Q: The target is a CHAP domain-containing protein from Staphylococcus: MKYNTYAKGQCTYYVFDRVKEDHHLISNQWGDAKYWANKAKKQGYTVNENPTKGSILHYPKGKHGHVAYVEQVNNDGSLIVSDMNFRKPYEITTRFVDVYQVDQFNYIHPKSNTDMT

The starting minibinder is: QDLLKRVKKIALLLYKVYKKNKKKGARRLYVYLKVGKDKFMTFEIILSKDGKIKVKVLKVFVRR

In silico complex, binder last:
């Protein structure tokens, strides 16, 4: 069983827990959020521009980057995400992502436990 | 204008998702919305315990 080794209060910590709650797996060793897409690709995860429920919205820019958990894909292609430290450490937020922003991010698709090698 | 109607519809969507998740977190929801060609607004949506929704405009800005 993999423990959540990400820093408490950070977006990475929140997303790791959320993915685990959804019975999927990601690495506990990807480091800062900005690196997650490249690390995931190198480990055989699908990373693309197509959001799905349970995927990880990835923003690589800024000092640390940011990740959010995709809670819902709306009929018009807009999203509802949840994350931590979007505003301040430890704060969990639920956010609407306008359809005009969706293509500005990549999405990391976790693996199910049954799909792990 | 219909901006307030749009924001209220989005608030109801956000509330449904927030409620289903039951994850511990603030009763504060956020909207970033394109409102014109290069014009954007951010809103904070505050959910009271009785189910009422408050909408606060946080920022209005132009991005090119």
């Amino acid at each position: 069983m993999k423990y959540n080794t990400y820093a408490k209060g950070q977006c990475t910590y929140y997303v790791f827990d959320r993915v685990k709650e959804d019975h999927h797996l990601i690495s506990n060793q990807w480091g800062d959020a900005k690196y997650w897409a490249n690390k995931a690709k190198k480990q055989g995860y699908t990373v693309n521009e197509n959001p799905t429920k349970g995927s990880i919205l990835h923003y690589p820019k800024g000092k640390h980057g940011h990740v959010a958990y995709v809670e819902q894909v709306n009929n018009d292609g807009s999203l509802i995400v949840s994350d931590m430290n979007f505003r301040k450490p430890y704060e969990i937020t639920t956010r609407f992502v306008d359809v005009y922003q969706v293509d500005q991010f990549n999405y990391i698709h976790p693996k199910s436990n049954t799909d792990m090698t | 204008q219909d901006l307030l109607k749009r924001v209220k519809k989005i608030a109801l969507l956000l509330y449904k998702v927030y409620k289903k998740n039951k994850k511990k977190g603030a009763r504060r929801l956020y909207v970033y919305l394109k409102v014109g060609k290069d014009k954007f607004m951010t809103f904070e949506i505050i959910l009271s315990k009785d189910g009422k929704i408050k909408v606060k405009v946080l920022k209005v800005f132009v991005r090119r």

A: All structures and binding changes described here are computed predictions, not measurements.

Q: What do the binder swaps L13->Y, L14->V and L33->N do?

A: The design is predicted to bind far worse. In the starting binder's helix, L14 rests against target I80, T94, R95 and F96, while the other two leucines only graze the target. Valine may be too short to fill that space, but there is no reliable pose to check.

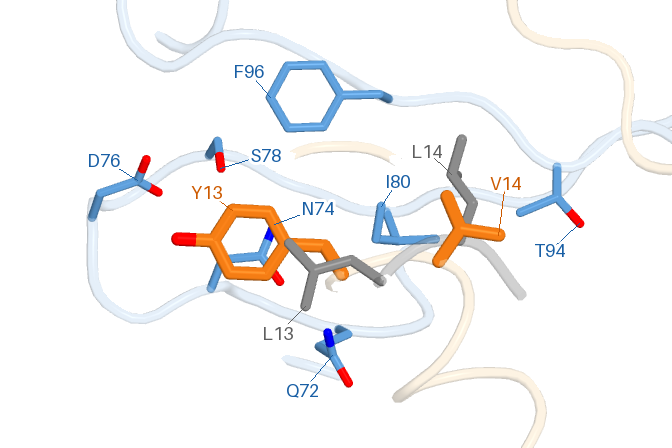
L13->Y and L14->V near target Q72, I80, T94 and F96, with old side chains gray, new ones orange and target residues blue. Each close-up shows one of several predicted models, with close polar atoms joined by dashes; only those that persist from model to model count as bonds in the text.

Q: How about I10->L with R28->Y?

A: This pair is predicted to bind worse than the start. Binder position 10 still meets target F96, and the tyrosine trades a like-charge approach to target R87 for contact with T93. That looks harmless, but the helix loses contacts with target T94, E71 and Q72, which may explain the decline.

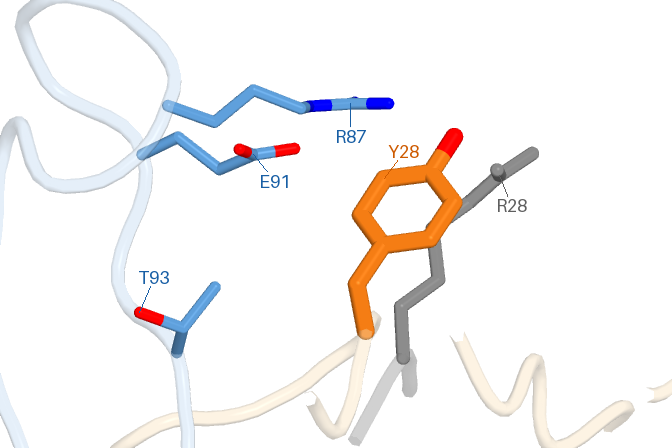
R28->Y beside target R87, E91 and T93.

Q: And I10->H, A26->V and R28->N?

A: Predicted binding is far worse. Histidine puts a polar ring where isoleucine lay against target F96, a plausible cost, but without a dependable pose the new contacts are unknown.

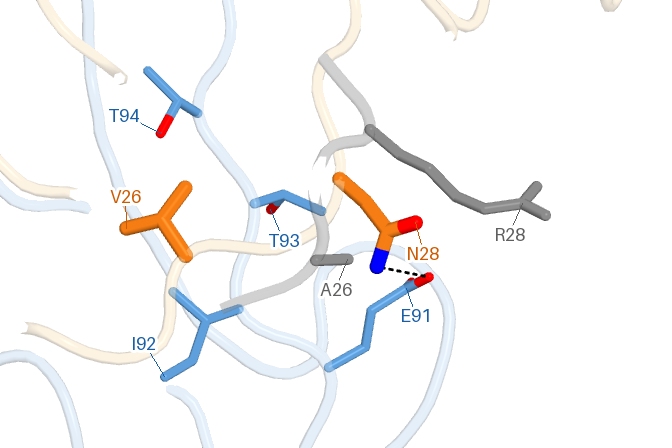
R28->N and A26->V near target E91, I92, T93 and T94.

Q: What comes of R28->K, L29->M and Y32->D?

A: The design is predicted to bind far better and becomes the incumbent, carrying all three swaps in its first strand. The arginine's positive charge near target R87 is gone; the lysine lies against target E91 and forms backbone hydrogen bonds with I92 and T94. Binder D32 gives up tyrosine's packing with target Q101 but pairs with the F96 backbone, while binder M29 only brushes target T94, which leucine packed against. Longer strand pairing probably helps, though no single swap can take the credit.

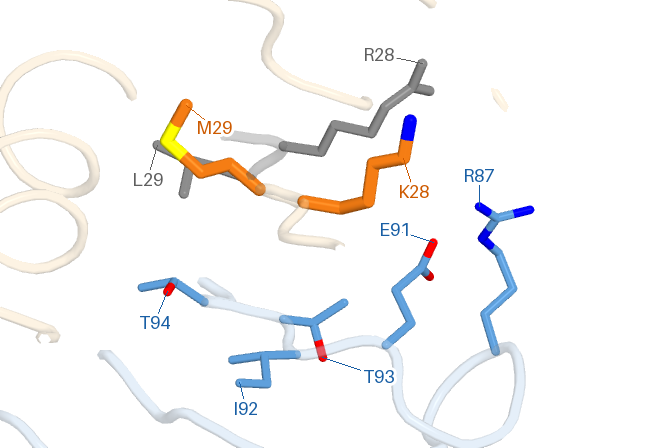
R28->K and L29->M beside target R87, E91, I92 and T94.

Q: From that incumbent, what about M29->E, V31->A and D32->Q?

A: They are predicted to make binding far worse. Binder position 32 loses its backbone bond to target F96, and alanine offers that ring less surface than valine. The glutamate, like the methionine, hardly reaches target T94.

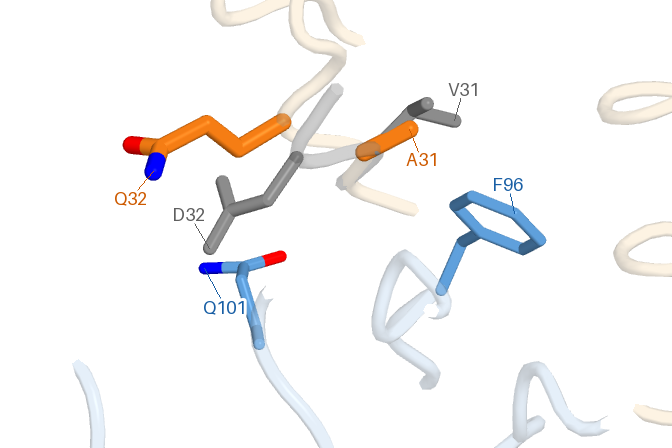
D32->Q and V31->A near target F96 and Q101.

Q: What happens with Y30->N, K34->V and F40->Y?

A: This round is predicted to bind far worse, and the pose moves. Binder Y30 lies across target F86, R87, T93 and R95 and pairs with the T94 and F96 backbone; asparagine holds none of this. On the binder's second strand, position 40 lets go of target Y100 and Q101, whereas V34 preserves the lysine's contacts.

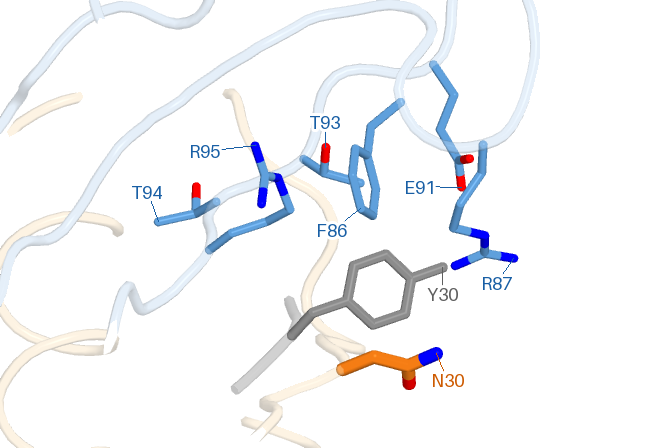
Y30->N among target F86, R87, T93 and R95.

Q: And A26->M with K28->Y?

A: The model predicts worse binding. The tyrosine adds a hydrogen bond to target R87, but both swapped positions lose their backbone bonds to target I92. Binder G25 picks one up, apparently without making up the difference.

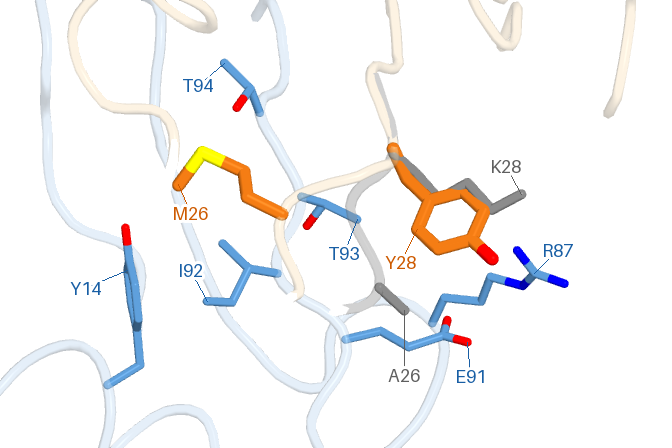
K28->Y and A26->M near target R87, E91, I92 and T93.

Q: How do L14->A, V31->Q and K34->A fare?

A: They are predicted to bind far worse, in a shifted pose. Binder A14 scarcely reaches the patch leucine covered, and A34 loses the backbone bond to target D98 and the contact with Y100. Glutamine still meets target F96, though its polar amide probably suits the ring less.

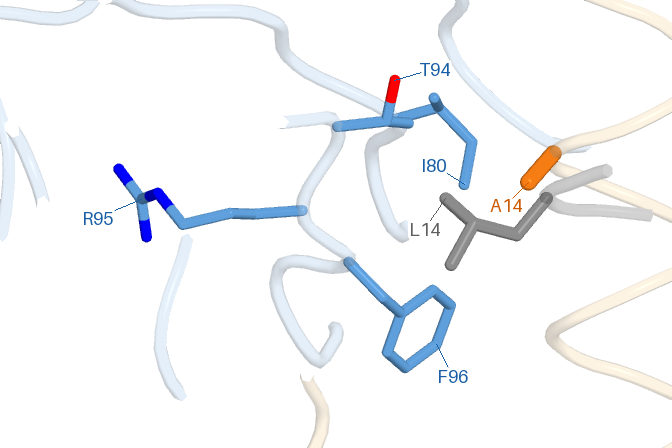
L14->A facing target I80, T94, R95 and F96.

Q: What about V17->E and R63->Q?

A: Binding is predicted to be worse. On the helix, glutamate keeps valine's contacts with target E71 and I80 but brings a negative charge up to E71, so repulsion is a likely cost. Binder Q63 gains a hydrogen bond to target Q104 without rescuing the pair.

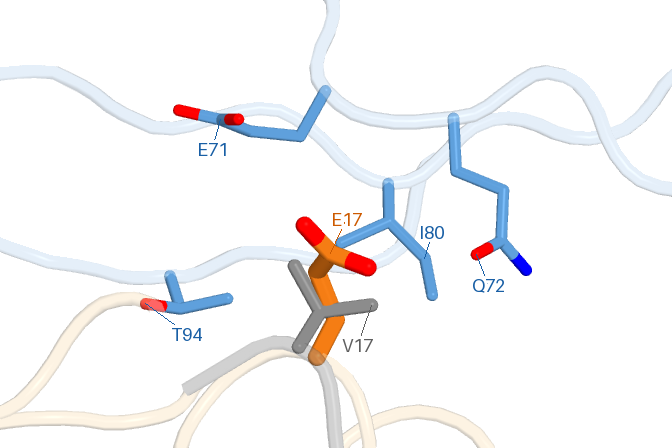
V17->E beside target E71, Q72 and I80.

Q: And I10->V with N21->F?

A: This design is also predicted to bind worse. Valine still touches target F96. The phenylalanine, further along the helix, leans on target R18 and E71 but cannot supply asparagine's hydrogen bond to target Y14. Binder L14 also loses touch with target F96, which may contribute.

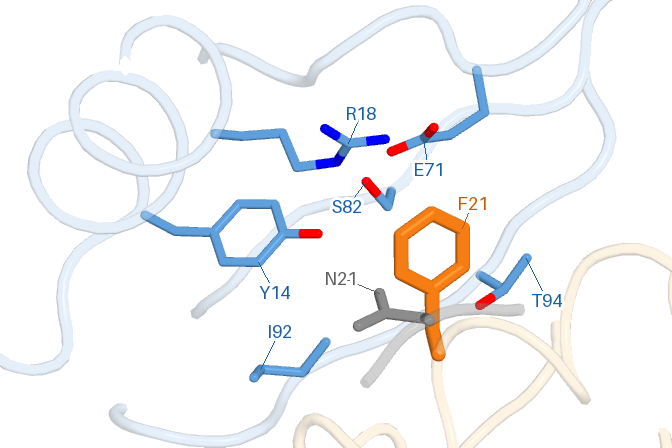
N21->F near target Y14, R18 and E71.

Q: What follows from V17->L, K28->Y and K34->V?

A: The prediction is far worse binding. Binder positions 17 and 34 keep their partners, but Y28 again lacks the backbone bond to target I92, and the helix loses contacts with target T94 and Y14. These changes do not clearly explain so large a drop.

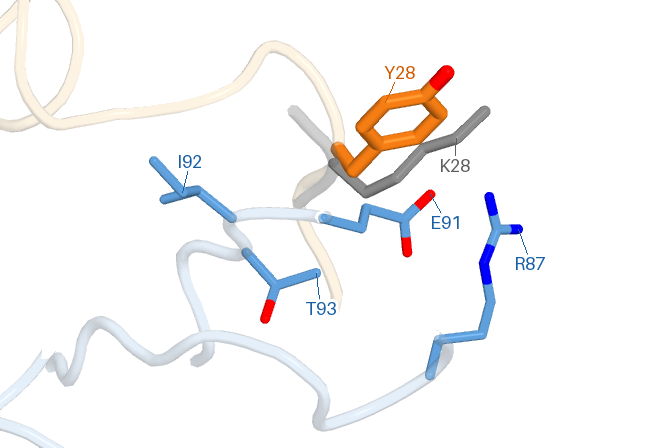
K28->Y beside target R87, E91, I92 and T93.

Q: How about R27->S and F61->Y?

A: The pair is predicted to bind better, and both swaps join the incumbent. In the binder's loop, arginine only skimmed target I92, whereas serine bonds to it backbone to backbone. On the third strand, tyrosine's added hydroxyl allows a hydrogen bond to target Q101, which phenylalanine hardly reached. Either could help, as could new helix contacts with target T94 and E21.

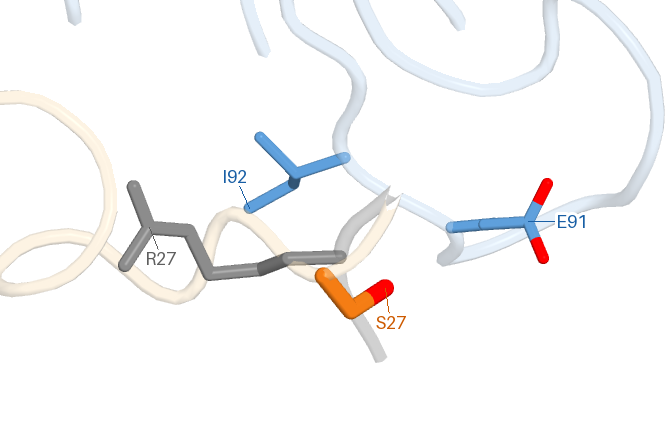
R27->S next to target E91 and I92.

Q: On this incumbent, what do L14->E, K28->Q and Y30->R do?

A: The result is predicted to bind far worse. Binder positions 28 and 30 lose all stable contact, including their pairing with target I92, T94 and F96. Glutamate retains only target T94 of leucine's partners, probably because a charge suits that largely nonpolar patch poorly.

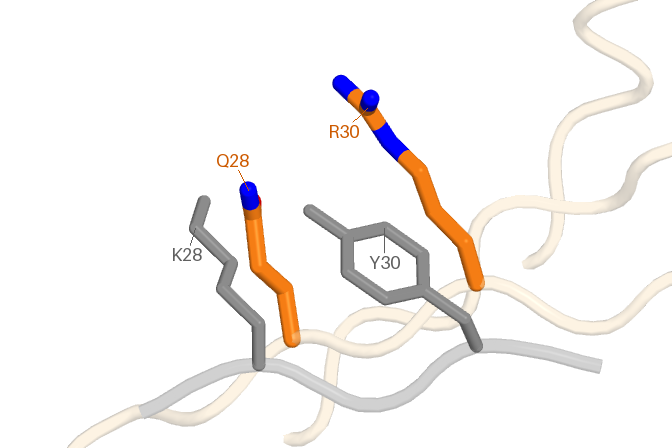
Y30->R and K28->Q, with the old binder laid onto the new pose and no target residue close enough to draw.

Q: And S27->Y, Y30->F and R63->F?

A: Far worse binding is predicted. Binder Y27 touches target I92 without serine's backbone bond, and binder F30 keeps its strand pairing but loses target F86. Replacing the arginine removes a salt bridge to target D103, a hydrogen bond to the Y100 backbone and contact with Q104. Any of these losses could matter.

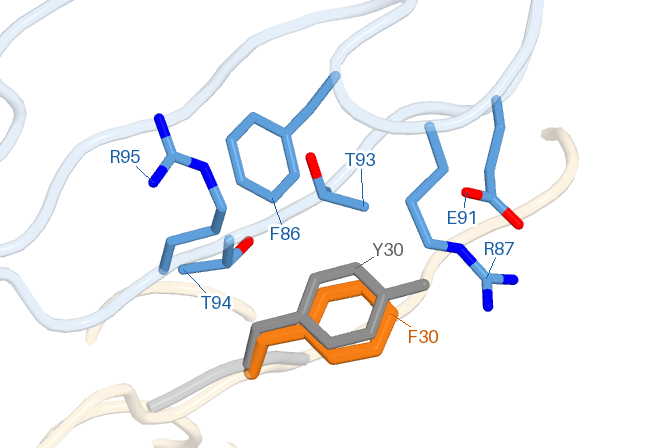
Y30->F among target F86, R87, T93 and R95.

Q: What about L14->Q, K24->Q and A26->M?

A: This round is predicted to bind far worse. Binder Q14 holds only target I80, neutral Q24 forfeits the lysine's salt bridge to target E21, and the methionine finds no lasting partner. A looser helix is a reasonable reading.

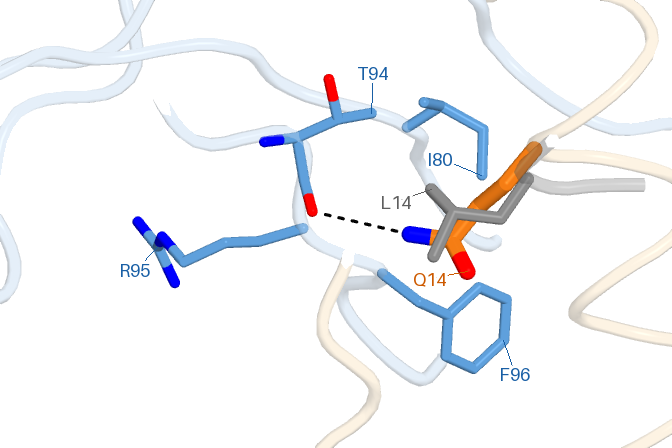
L14->Q facing target I80, T94, R95 and F96.

Q: How does K28->F with Y61->M turn out?

A: It is predicted to bind far worse. Phenylalanine keeps the lysine's backbone bonds but loses target T93, and methionine drops the hydrogen bond to target Q101. Binder S27 and D32 also lose backbone bonds to target I92 and D98, suggesting that the pairing frays at both ends.

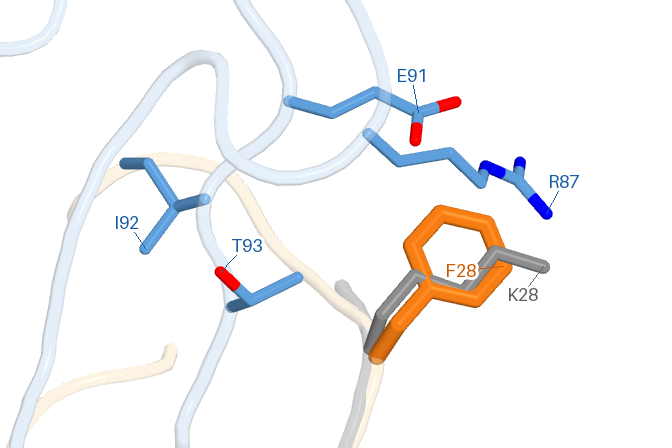
K28->F beside target R87, E91, I92 and T93.

Q: And N21->H with Y30->V?

A: Predicted binding is worse. Histidine hydrogen-bonds to target E71 in place of T94. Valine maintains the strand pairing and contact with target R95 but misses F86, R87 and T93, which suggests that the tyrosine ring adds something beyond the backbone bonds.

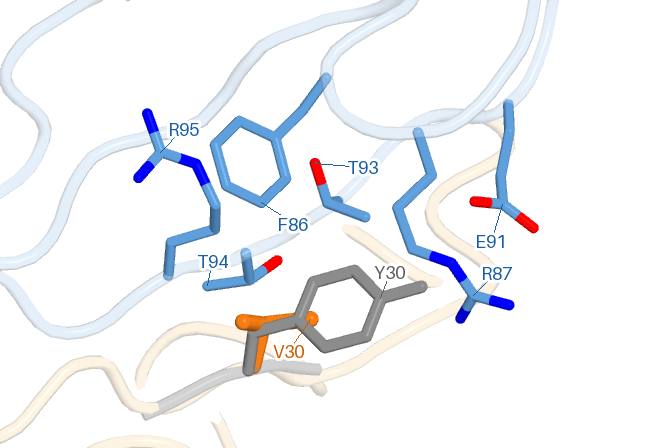
Y30->V among target F86, R87, T93 and R95.

Q: What do L14->F, K24->W and K34->S give?

A: A design predicted to bind far worse. Phenylalanine keeps only target T94 of leucine's partners, so shape seems to matter as well as hydrophobicity. Tryptophan exchanges the salt bridge with target E21 for contact with E71 and S82, and serine releases target D98 and Y100.

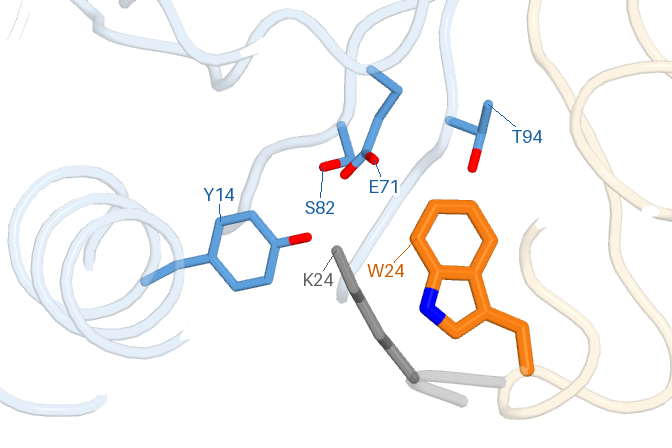
K24->W near target Y14, E71 and S82, with the old binder laid onto the new pose.

Q: What about V17->E, D32->Y and L58->Q?

A: These are predicted to bind far worse. Glutamate again sits near the like charge of target E71. Tyrosine preserves the backbone pairing but merely touches target Q101, where aspartate made a hydrogen bond, and glutamine loses leucine's contact with target R87. Binder Y61 and R63 lose their polar bonds too.

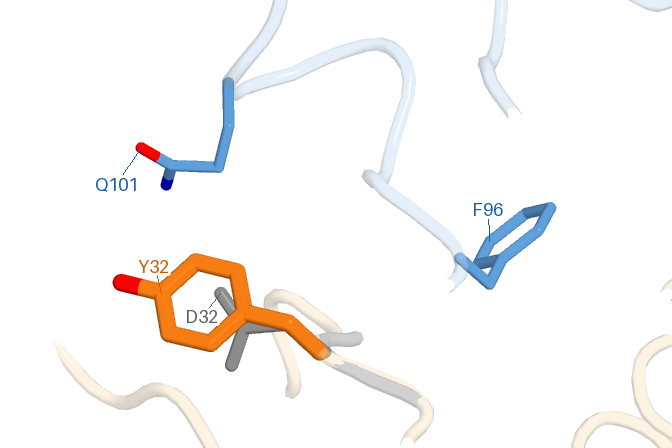
D32->Y near target F96 and Q101.

Q: Which design is best overall?

A: The incumbent with R27->S, R28->K, L29->M, Y32->D and F61->Y, which is predicted to bind far better than the start, with a confidently modelled interface.

Its sequence is: QDLLKRVKKIALLLYKVYKKNKKKGASKMYVDLKVGKDKFMTFEIILSKDGKIKVKVLKVYVRR

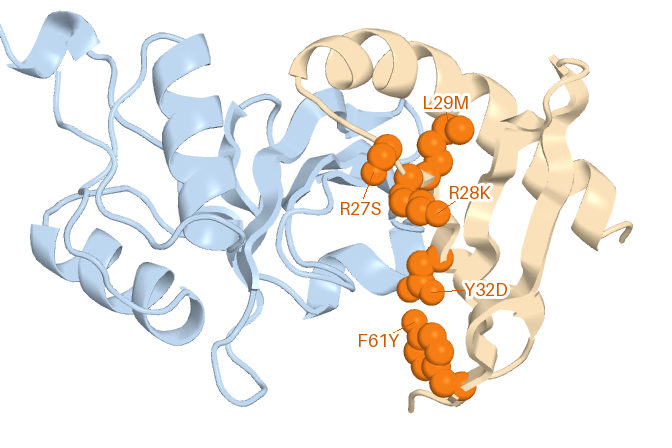
The whole final complex, with the target pale blue, the binder pale orange and side chains that differ from the start as orange spheres.

Q: So what does this target want from a binder?

A: The predictions favor backbone pairing along target I92, T94, F96 and D98, supplied by binder S27, K28, Y30 and D32. They prefer lysine at 28 beside target E91, tyrosine at 30 spread over target F86, R87, T93 and R95, and aspartate at 32 bonding to target Q101.

Alongside, they favor aliphatic side chains at binder 10, 13, 14, 17 and 31, especially leucine at 14, covering the patch around target I80 and F96. Polar partners line the edges: binder N21 for target T94, K24 for target E21, Y61 for target Q101 and R63 for target D103, with binder K34 and F40 against target Y100.

They disfavor an acid at binder 17, aromatics at 28, replacing Y30, and smaller, polar or aromatic residues at 14. Because every round combines swaps, each preference for a single position remains an inference.